# Designing an antibody Fv against bacterial aspartyl-tRNA synthetase

Target, from a bacterial aspartyl-tRNA synthetase: MQIILNQTERDILFRQDPTTRHDGGYQSFLIHLQKNTNRATGDLTLTMQDLEKIPRYAFDYGNGGWEGRLKNIFQRHLGLRLGRE

Starting Fv: VH: DVQLQESGPSLVKPSQTLSLTCSVTGDSKRSNIWSWIRKFPGNRLEYMGYVLRSGVTDYNPSLKSRISITRDTSKNQYYLDLNSVTTEDTATYYCANSSLAYWGQGTLVTVSA VL: DIVLTQSPATLSVTPGNSVSLSCRASQSVGSNLHWYQQKSHESPRLLIKAASTLQSGIPSRFSGSGSGTDFTLSINSVETEDFGMYFCQQSQYFPVTFGGGTKLEIK

Modelled complex:
């Protein structure tokens, strides 16, 4: 699935420090998304695993910081439940 | 557990639209991707596309503008429409959840004059 | 599209023996390769997800290994219920693609 992130969405995605990619599954996932994003144009191709992971990391681990950040990046593209209901 | 069941006609004439329904029961709220897959004679599997519960879609380029996947979340049903069918669209059609862990039973659709 | 090549096309085995099935991807799919069993007149059954993770409810005699382009499904001590078709499937690139299958049959 191809989407185009606006500048605000890109800024939030790229705020994650790439050196944190080994800190946990969430950080590794954000760095993976950075690598697949053209920062200049906002082009991002989401895999089916990405589409499954986005709502899972947002809602299933009980982490409000993760929920807030993923909503701020993806809500315009996937809706309020990030592709769920 | 999630349960899926395909329904629709078993015979479609060439040039017509193939229309199928996937009815989903059980715990479906955690799944966000609903897929259609088909199996041709000779055991070749082709992924057709998906719809998110939100209504966002993505389709196999091989099917281009012939395919439409839609949903009715109030009925927990997901629909496949394949336009302008030919005999090469004869296959068993499956719906599946996001991880492709749960599949419907499959429905054989024959395209014949 | 990513081509998944499965070998052998047919594998004959006596129950109690162990087998390995190969899946090779035309380019790296990381660990996003999955294995399915399909018996006659049944839908596909997920066995292994993400190259090596055993799906809940699948017997421990099934295991998966590999990453990148080369993947293996192993069945330790094949049972009569294991005969049928086996497919690999990649989910790294869209569209999702499947291998051509390996038929596991009684020798």
């Amino acid at each position: 699935m191809q989407i185009i992130l606006n500048q605000t969405e890109r800024d939030i995605l790229f705020r994650q420090d790439p050196t944190t990619r080994h800190d946990g599954g969430y950080q590794s996932f954000l760095i993976h998304l950075q690598k697949n994003t053209n920062r200049a144009t906002g082009d991002l191709t989401l895999t089916m695993q990405d589409l499954e992971k986005i709502p899972r990391y947002a809602f299933d681990y009980g982490n409000g910081g993760w929920e807030g950040r993923l909503k701020n990046i993806f809500q315009r593209h996937l809706g309020l439940r990030l592709g769920r209901e | 557990d999630v349960q899926l069941q395909e329904s629709g006609p078993s015979l479609v004439k060439p040039s017509q639209t193939l229309s199928l329904t996937c009815s989903v029961t059980g715990d479906s709220k955690r799944s966000n991707i609903w897929s259609w897959i088909r199996k041709f004679p000779g055991n070749r599997l082709e992924y057709m596309g998906y719809v998110l519960r939100s209504g966002v879609t993505d389709y196999n380029p091989s099917l281009k503008s012939r395919i439409s996947i839609t949903r009715d979340t109030s009925k927990n049903q997901y629909y496949l429409d394949l336009n302008s069918v030919t005999t090469e669209d004869t296959a068993t059609y499956y719906c599946a959840n996001s991880s492709l862990a749960y599949w419907g039973q499959g429905t054989l659709v024959t395209v014949s004059a | 599209d990513i081509v998944l090549t499965q070998s052998p096309a047919t594998l004959s085995v006596t129950p109690g023996n162990s087998v390995s099935l190969s899946c090779r991807a035309s380019q790296s799919v990381g660990s996003n390769l999955h294995w399915y069993q399909q018996k006659s007149h049944e839908s596909p059954r997920l066995l292994i997800k993400a190259a090596s993770t055993l799906q809940s409810g699948i017997p421990s005699r099934f295991s998966g290994s590999g990453s990148g382009t080369d993947f293996t499904l192993s069945i330790n001590s094949v049972e009569t219920e294991d005969f049928g078709m086996y497919f690999c499937q990649q989910s790294q690139y869209f569209p999702v693609t499947f291998g051509g299958g390996t038929k596991l049959e009684i020798k």

The site combined helical residues M48, Q49 and L51 with the N-terminal M1 and the C-terminal loop G83–E85. Initially, the heavy chain (HC) covered M1, M48, L51 and the loop, while the light chain (LC) hydrogen-bonded to Q49.

Binder residues carry an HC or LC prefix, and all others are the target's. Numbering runs sequentially along each chain. All structures and binding outcomes were computational predictions, and none was measured.

## The C-terminal loop and the M48–L51 patch

The first candidate was HC R30->D + HC R53->M + HC S54->D. HC R53 had a backbone hydrogen bond to G83 and lay against R84 and E85, while the other two only grazed that loop. Predicted binding was far weaker than for the starting design. No reliable pose emerged, leaving the cause unclear.

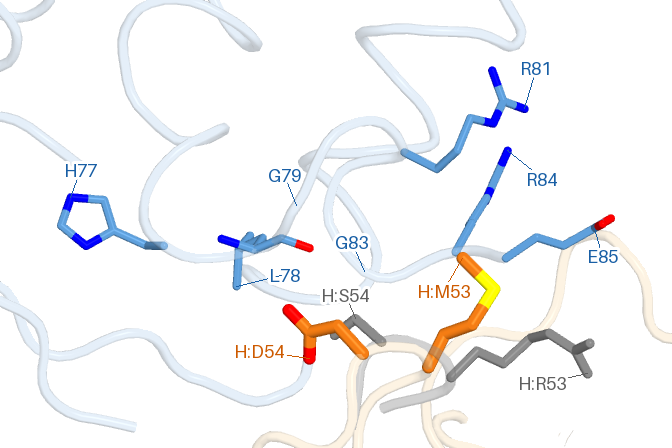
HC R53->M + HC S54->D overlaid on the earlier pose near G83, R84 and E85, with old side chains gray, new ones orange and target residues blue. Throughout, dashed lines are the polar contacts of just the one model drawn; only those that persist from model to model count as bonds in the text.

Next came HC W34->F + HC S35->W + LC V96->L. HC W34 had no steady target contact, and the other two just reached M48. Predicted binding was stronger, making this the best design so far. HC W35 rested against M48, as did HC S99 and LC S91, while HC I33 and HC Y47 lost it. An indole plausibly suited the nonpolar methionine, although no substitution was tested alone.

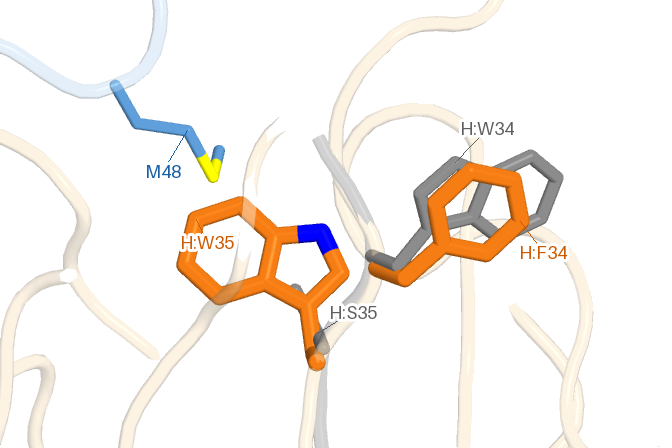
HC S35->W + HC W34->F, shown with M48.

HC Y50->F + HC L52->W + LC N32->L changed residues that had touched L51, touched G83 and hydrogen-bonded to Q49, respectively. Binding was predicted to be far weaker. The complex could not be modelled with confidence; crowding at G83 or loss of the Q49 bond may have contributed.

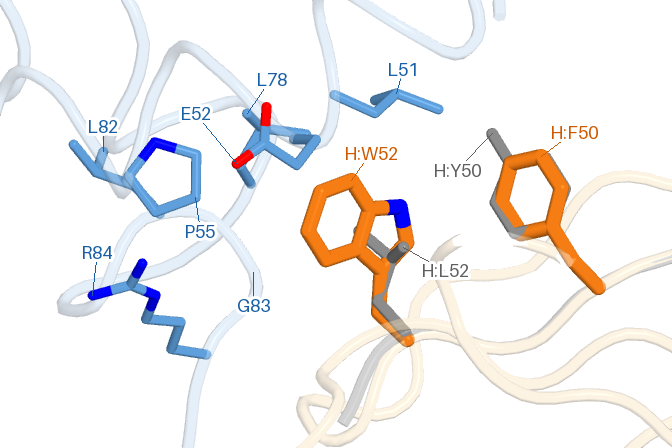
HC L52->W + HC Y50->F overlaid on the earlier pose near L51, L78 and G83.

HC Y50->F was then tried alone, removing the hydroxyl from the ring against L51. Predicted binding became far stronger, and the substitution was kept. The ring stayed on L51 and LC F94 gained M1, although HC N32 lost its hydrogen bond to L51 and HC V56 left M1. This nonpolar patch probably accommodated a hydroxyl poorly. The preceding setback therefore likely involved the other two substitutions.

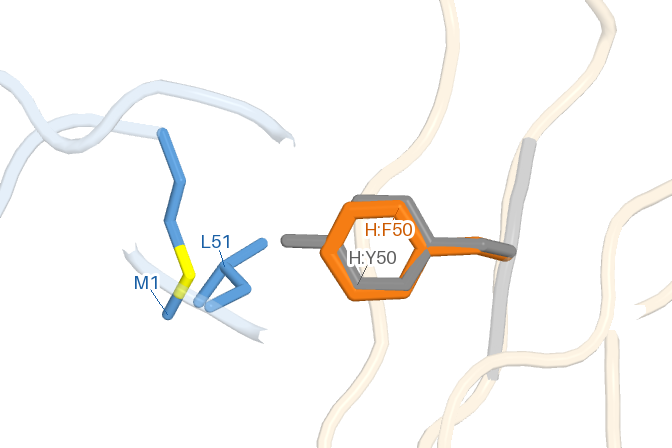
HC Y50->F beside M1 and L51.

## The light-chain rim and the R84 edge

LC T53->K altered a CDR-L2 residue with no lasting target contact. Predicted binding was about the same, and threonine stayed. The lysine also made no steady contact, though LC S91 gained a backbone hydrogen bond to M48.

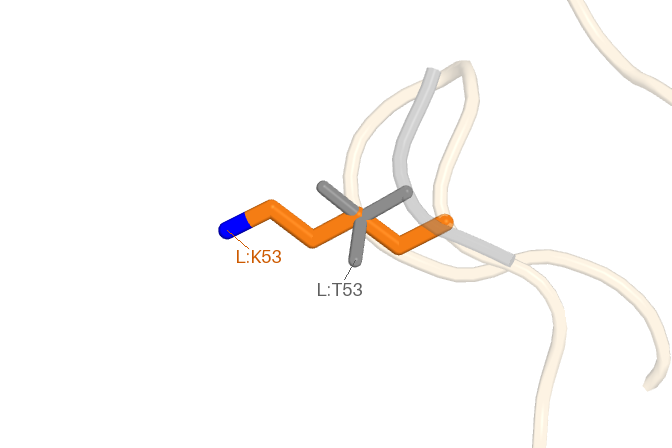
LC T53->K, with no target residue close enough to draw.

In HC R30->W + HC R53->N + LC L96->M, the first arginine had formed a salt bridge with D60 and contacted R84, the second had lain along G83–E85, and the leucine had brushed M48. The result was weaker predicted binding. LC M96 packed against M48, but HC W30 lost hold of the target and HC N53 kept only the backbone bond to G83. The lost arginine contacts may have outweighed the gain.

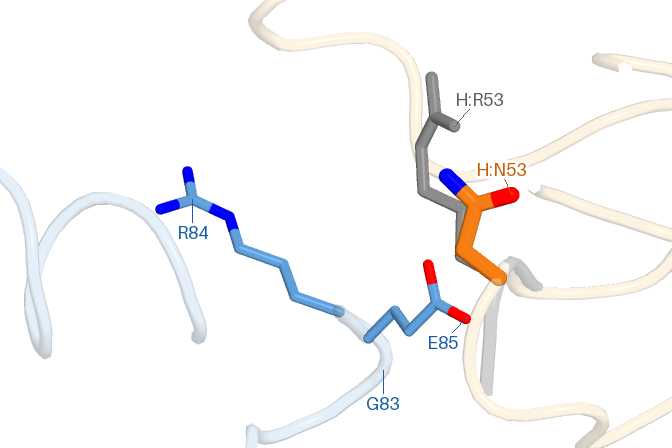
HC R53->N beside G83, R84 and E85.

LC S31->T, at a CDR-L1 position without steady target contact, left predicted binding essentially unchanged and was not kept. Threonine likewise stayed out of the interface.

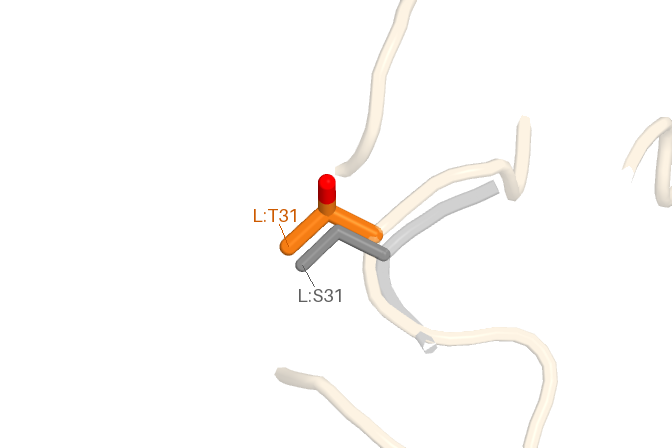
LC S31->T, with no target residue in drawing range.

HC I33->V + LC N32->Q + LC Q92->Y replaced a residue packed against L51 and two that skimmed Q49 and T47. Predicted binding held level, so the best design so far stood. LC Q32 hydrogen-bonded to Q49, and LC Y92 bonded to N36 and leaned on T47, but HC V33 scarcely reached L51. New polar contacts may have been offset by looser packing.

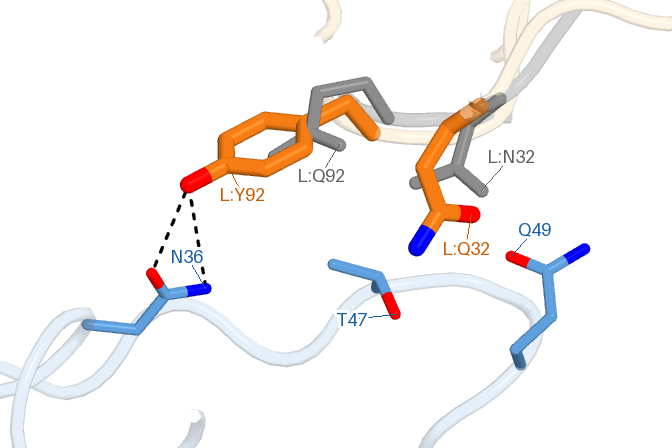
LC Q92->Y + LC N32->Q with N36, T47 and Q49.

HC R30->Q + HC N32->Y + LC S91->I followed. Both HC residues had contacted R84, the arginine also pairing with D60, while LC S91 had touched M48 and hydrogen-bonded to Q49. Predicted binding weakened. HC Y32 reached P55 and the E52 backbone, but HC Q30 made no steady contact and LC I91 retained only M48. The loss of polar partners for D60 and Q49 was a possible cause.

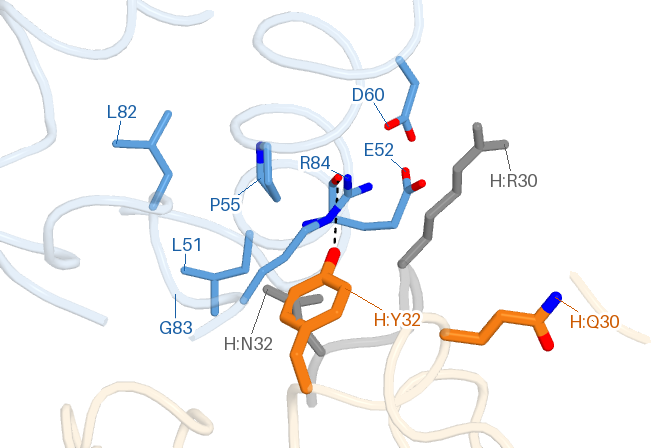
HC N32->Y + HC R30->Q with E52, P55, D60 and R84.

## The M48 helix and the L78–G83 backbone

HC S98->N enlarged a CDR-H3 residue that had no consistent target contact. This alone made predicted binding far weaker. The asparagine grazed M48 and E52, and HC L100 replaced HC S99 against M48. The contacts did not explain so large a drop, though the loop may need a small residue here.

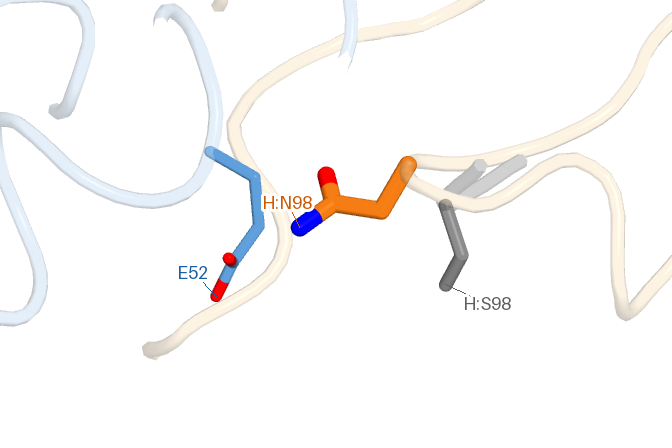
HC S98->N near E52.

HC S54->R replaced a serine hydrogen-bonded to the backbones of L78 and G83. Much weaker binding was predicted. Arginine lay against G79 with neither bond, and HC V56 lost L78; gains elsewhere did not compensate. A small hydroxyl-bearing residue apparently fitted this stretch of backbone as a long, charged one could not.

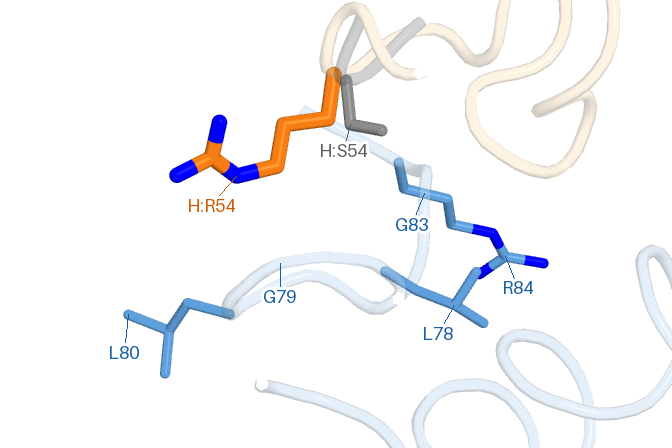
HC S54->R beside L78, G79 and G83.

HC I33->F + HC S54->G + LC S91->I changed that serine again, along with partners of L51 and of M48 and Q49. Predicted binding was far weaker. HC F33 contacted M48 instead of L51, HC G54 kept the G83 bond without the L78 bond, and LC I91 lost Q49. HC R30 also parted from D60. Removing both serine hydroxyls probably contributed.

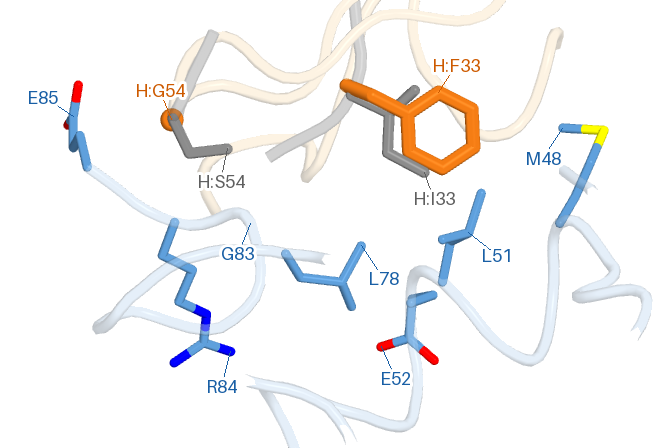
HC S54->G + HC I33->F with M48, L51, L78 and G83.

HC L52->F + LC S91->D + LC F94->D replaced a leucine on G83, the serine at M48 and Q49, and a ring spanning M1, T47, M48 and L51. Predicted binding weakened sharply. HC F52 added L51 and L78, LC D91 bonded to the M48 backbone, and LC D94 bonded to those of M1 and Q2. These gains probably could not repay the cost of losing aromatic cover and placing carboxylates against a nonpolar patch.

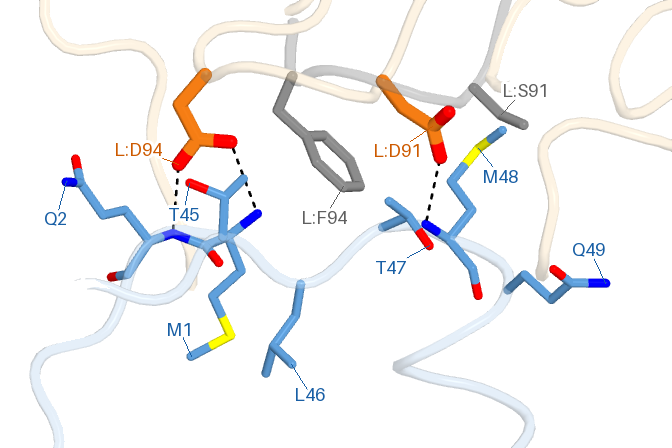
LC F94->D + LC S91->D with M1, Q2, T47, M48 and Q49.

HC R30->S + HC F50->Y + HC S54->F changed the partners of D60 and R84, of L51, and of L78 and G83, respectively. This candidate had far weaker predicted binding and no dependable pose. Restoring the ring hydroxyl and replacing the serine were both plausible causes, given the earlier single substitutions.

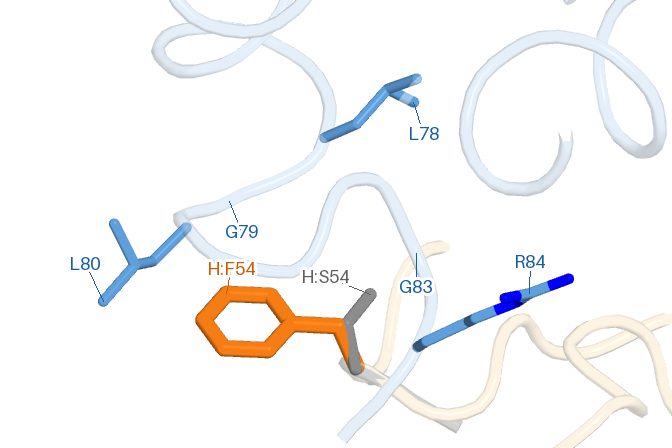
HC S54->F near L78, G79 and G83.

## CDR-H1 against L51 and R84

HC I33->K put a charge where isoleucine had rested on L51. Predicted binding was much weaker. No trustworthy pose was obtained, but burying lysine against leucine would be expected to cost it its hydration with little in return.

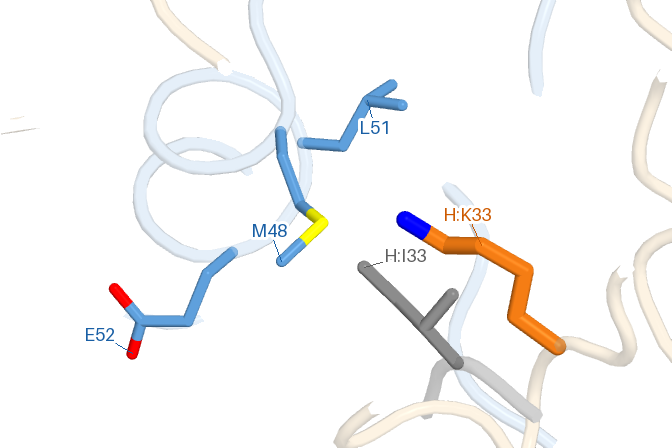
HC I33->K near M48, L51 and E52.

HC N32->Y + HC S99->A changed residues lying against R84 and M48, respectively. Weaker binding was predicted. The tyrosine hydrogen-bonded to the E52 backbone and covered E52, P55 and R84, but HC A99 hardly met M48 and HC R30 lost its D60 salt bridge. A disturbed CDR-H3 may have been responsible.

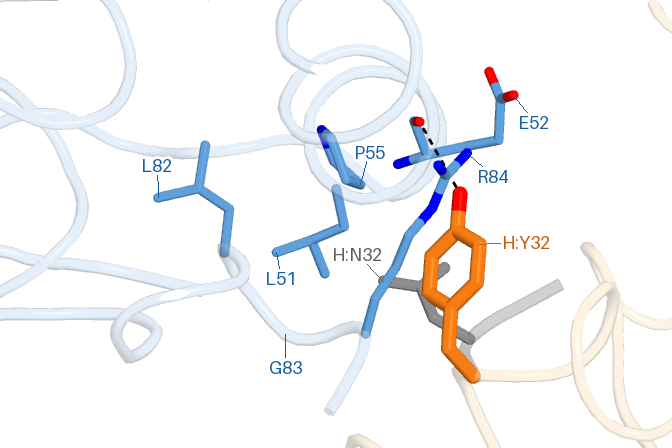
HC N32->Y with E52, P55 and R84.

HC N32->Y + HC T57->P paired the same substitution beside R84 with one at a CDR-H2 position lacking steady target contact. Predicted binding was stronger, and both were kept. HC Y32 packed against P55, G83 and R84. HC P57 stayed off the target, but HC L52 gained L78, HC S54 gained G79 and HC D58 gained M1, while the D60 salt bridge was again lost. Proline may have steadied CDR-H2, although neither substitution was tested alone.

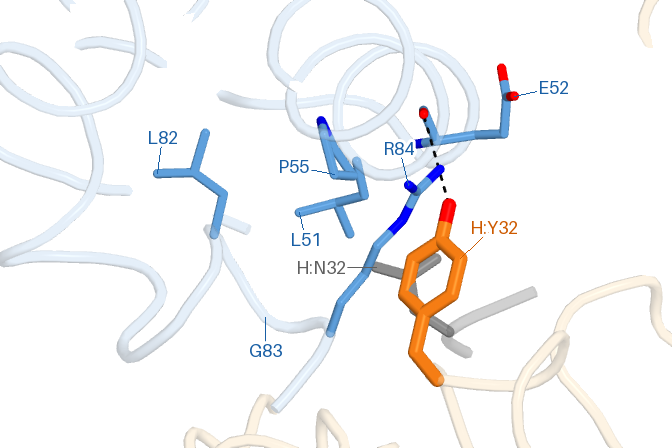
HC N32->Y with P55, G83 and R84.

## The whole interface

That last candidate was the best overall, with a confidently modelled interface and far stronger predicted binding than the start. It carried HC N32->Y + HC W34->F + HC S35->W + HC Y50->F + HC T57->P + LC V96->L.

Final Fv: VH: DVQLQESGPSLVKPSQTLSLTCSVTGDSKRSYIFWWIRKFPGNRLEYMGFVLRSGVPDYNPSLKSRISITRDTSKNQYYLDLNSVTTEDTATYYCANSSLAYWGQGTLVTVSA VL: DIVLTQSPATLSVTPGNSVSLSCRASQSVGSNLHWYQQKSHESPRLLIKAASTLQSGIPSRFSGSGSGTDFTLSINSVETEDFGMYFCQQSQYFPLTFGGGTKLEIK

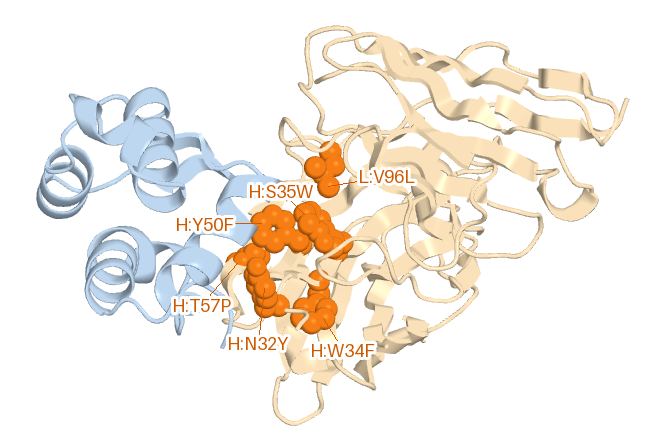
The final complex, with the target pale blue, the binder pale orange and side chains that differ from the start as orange spheres.

The predictions favored nonpolar cover for M48 and L51, supplied by aromatic HC W35, HC F50 and LC F94 together with HC L100 and LC L96. Phenylalanine over tyrosine at HC 50 was the only gain isolated to one substitution. Around this core, they favored small hydrogen-bonding residues, HC S54 at the L78 and G83 backbones and LC S91 at Q49, with HC R53 lying along G83–E85.

HC Y32 was favored only in the candidate that also carried HC P57. Every candidate replacing HC R30 had weaker predicted binding, but none isolated it, and its salt bridge was dispensable. The predictions argued against charge beside the nonpolar patch, replacing HC S54 and enlarging HC S98, and showed no benefit from the substitutions at LC 31 and LC 53.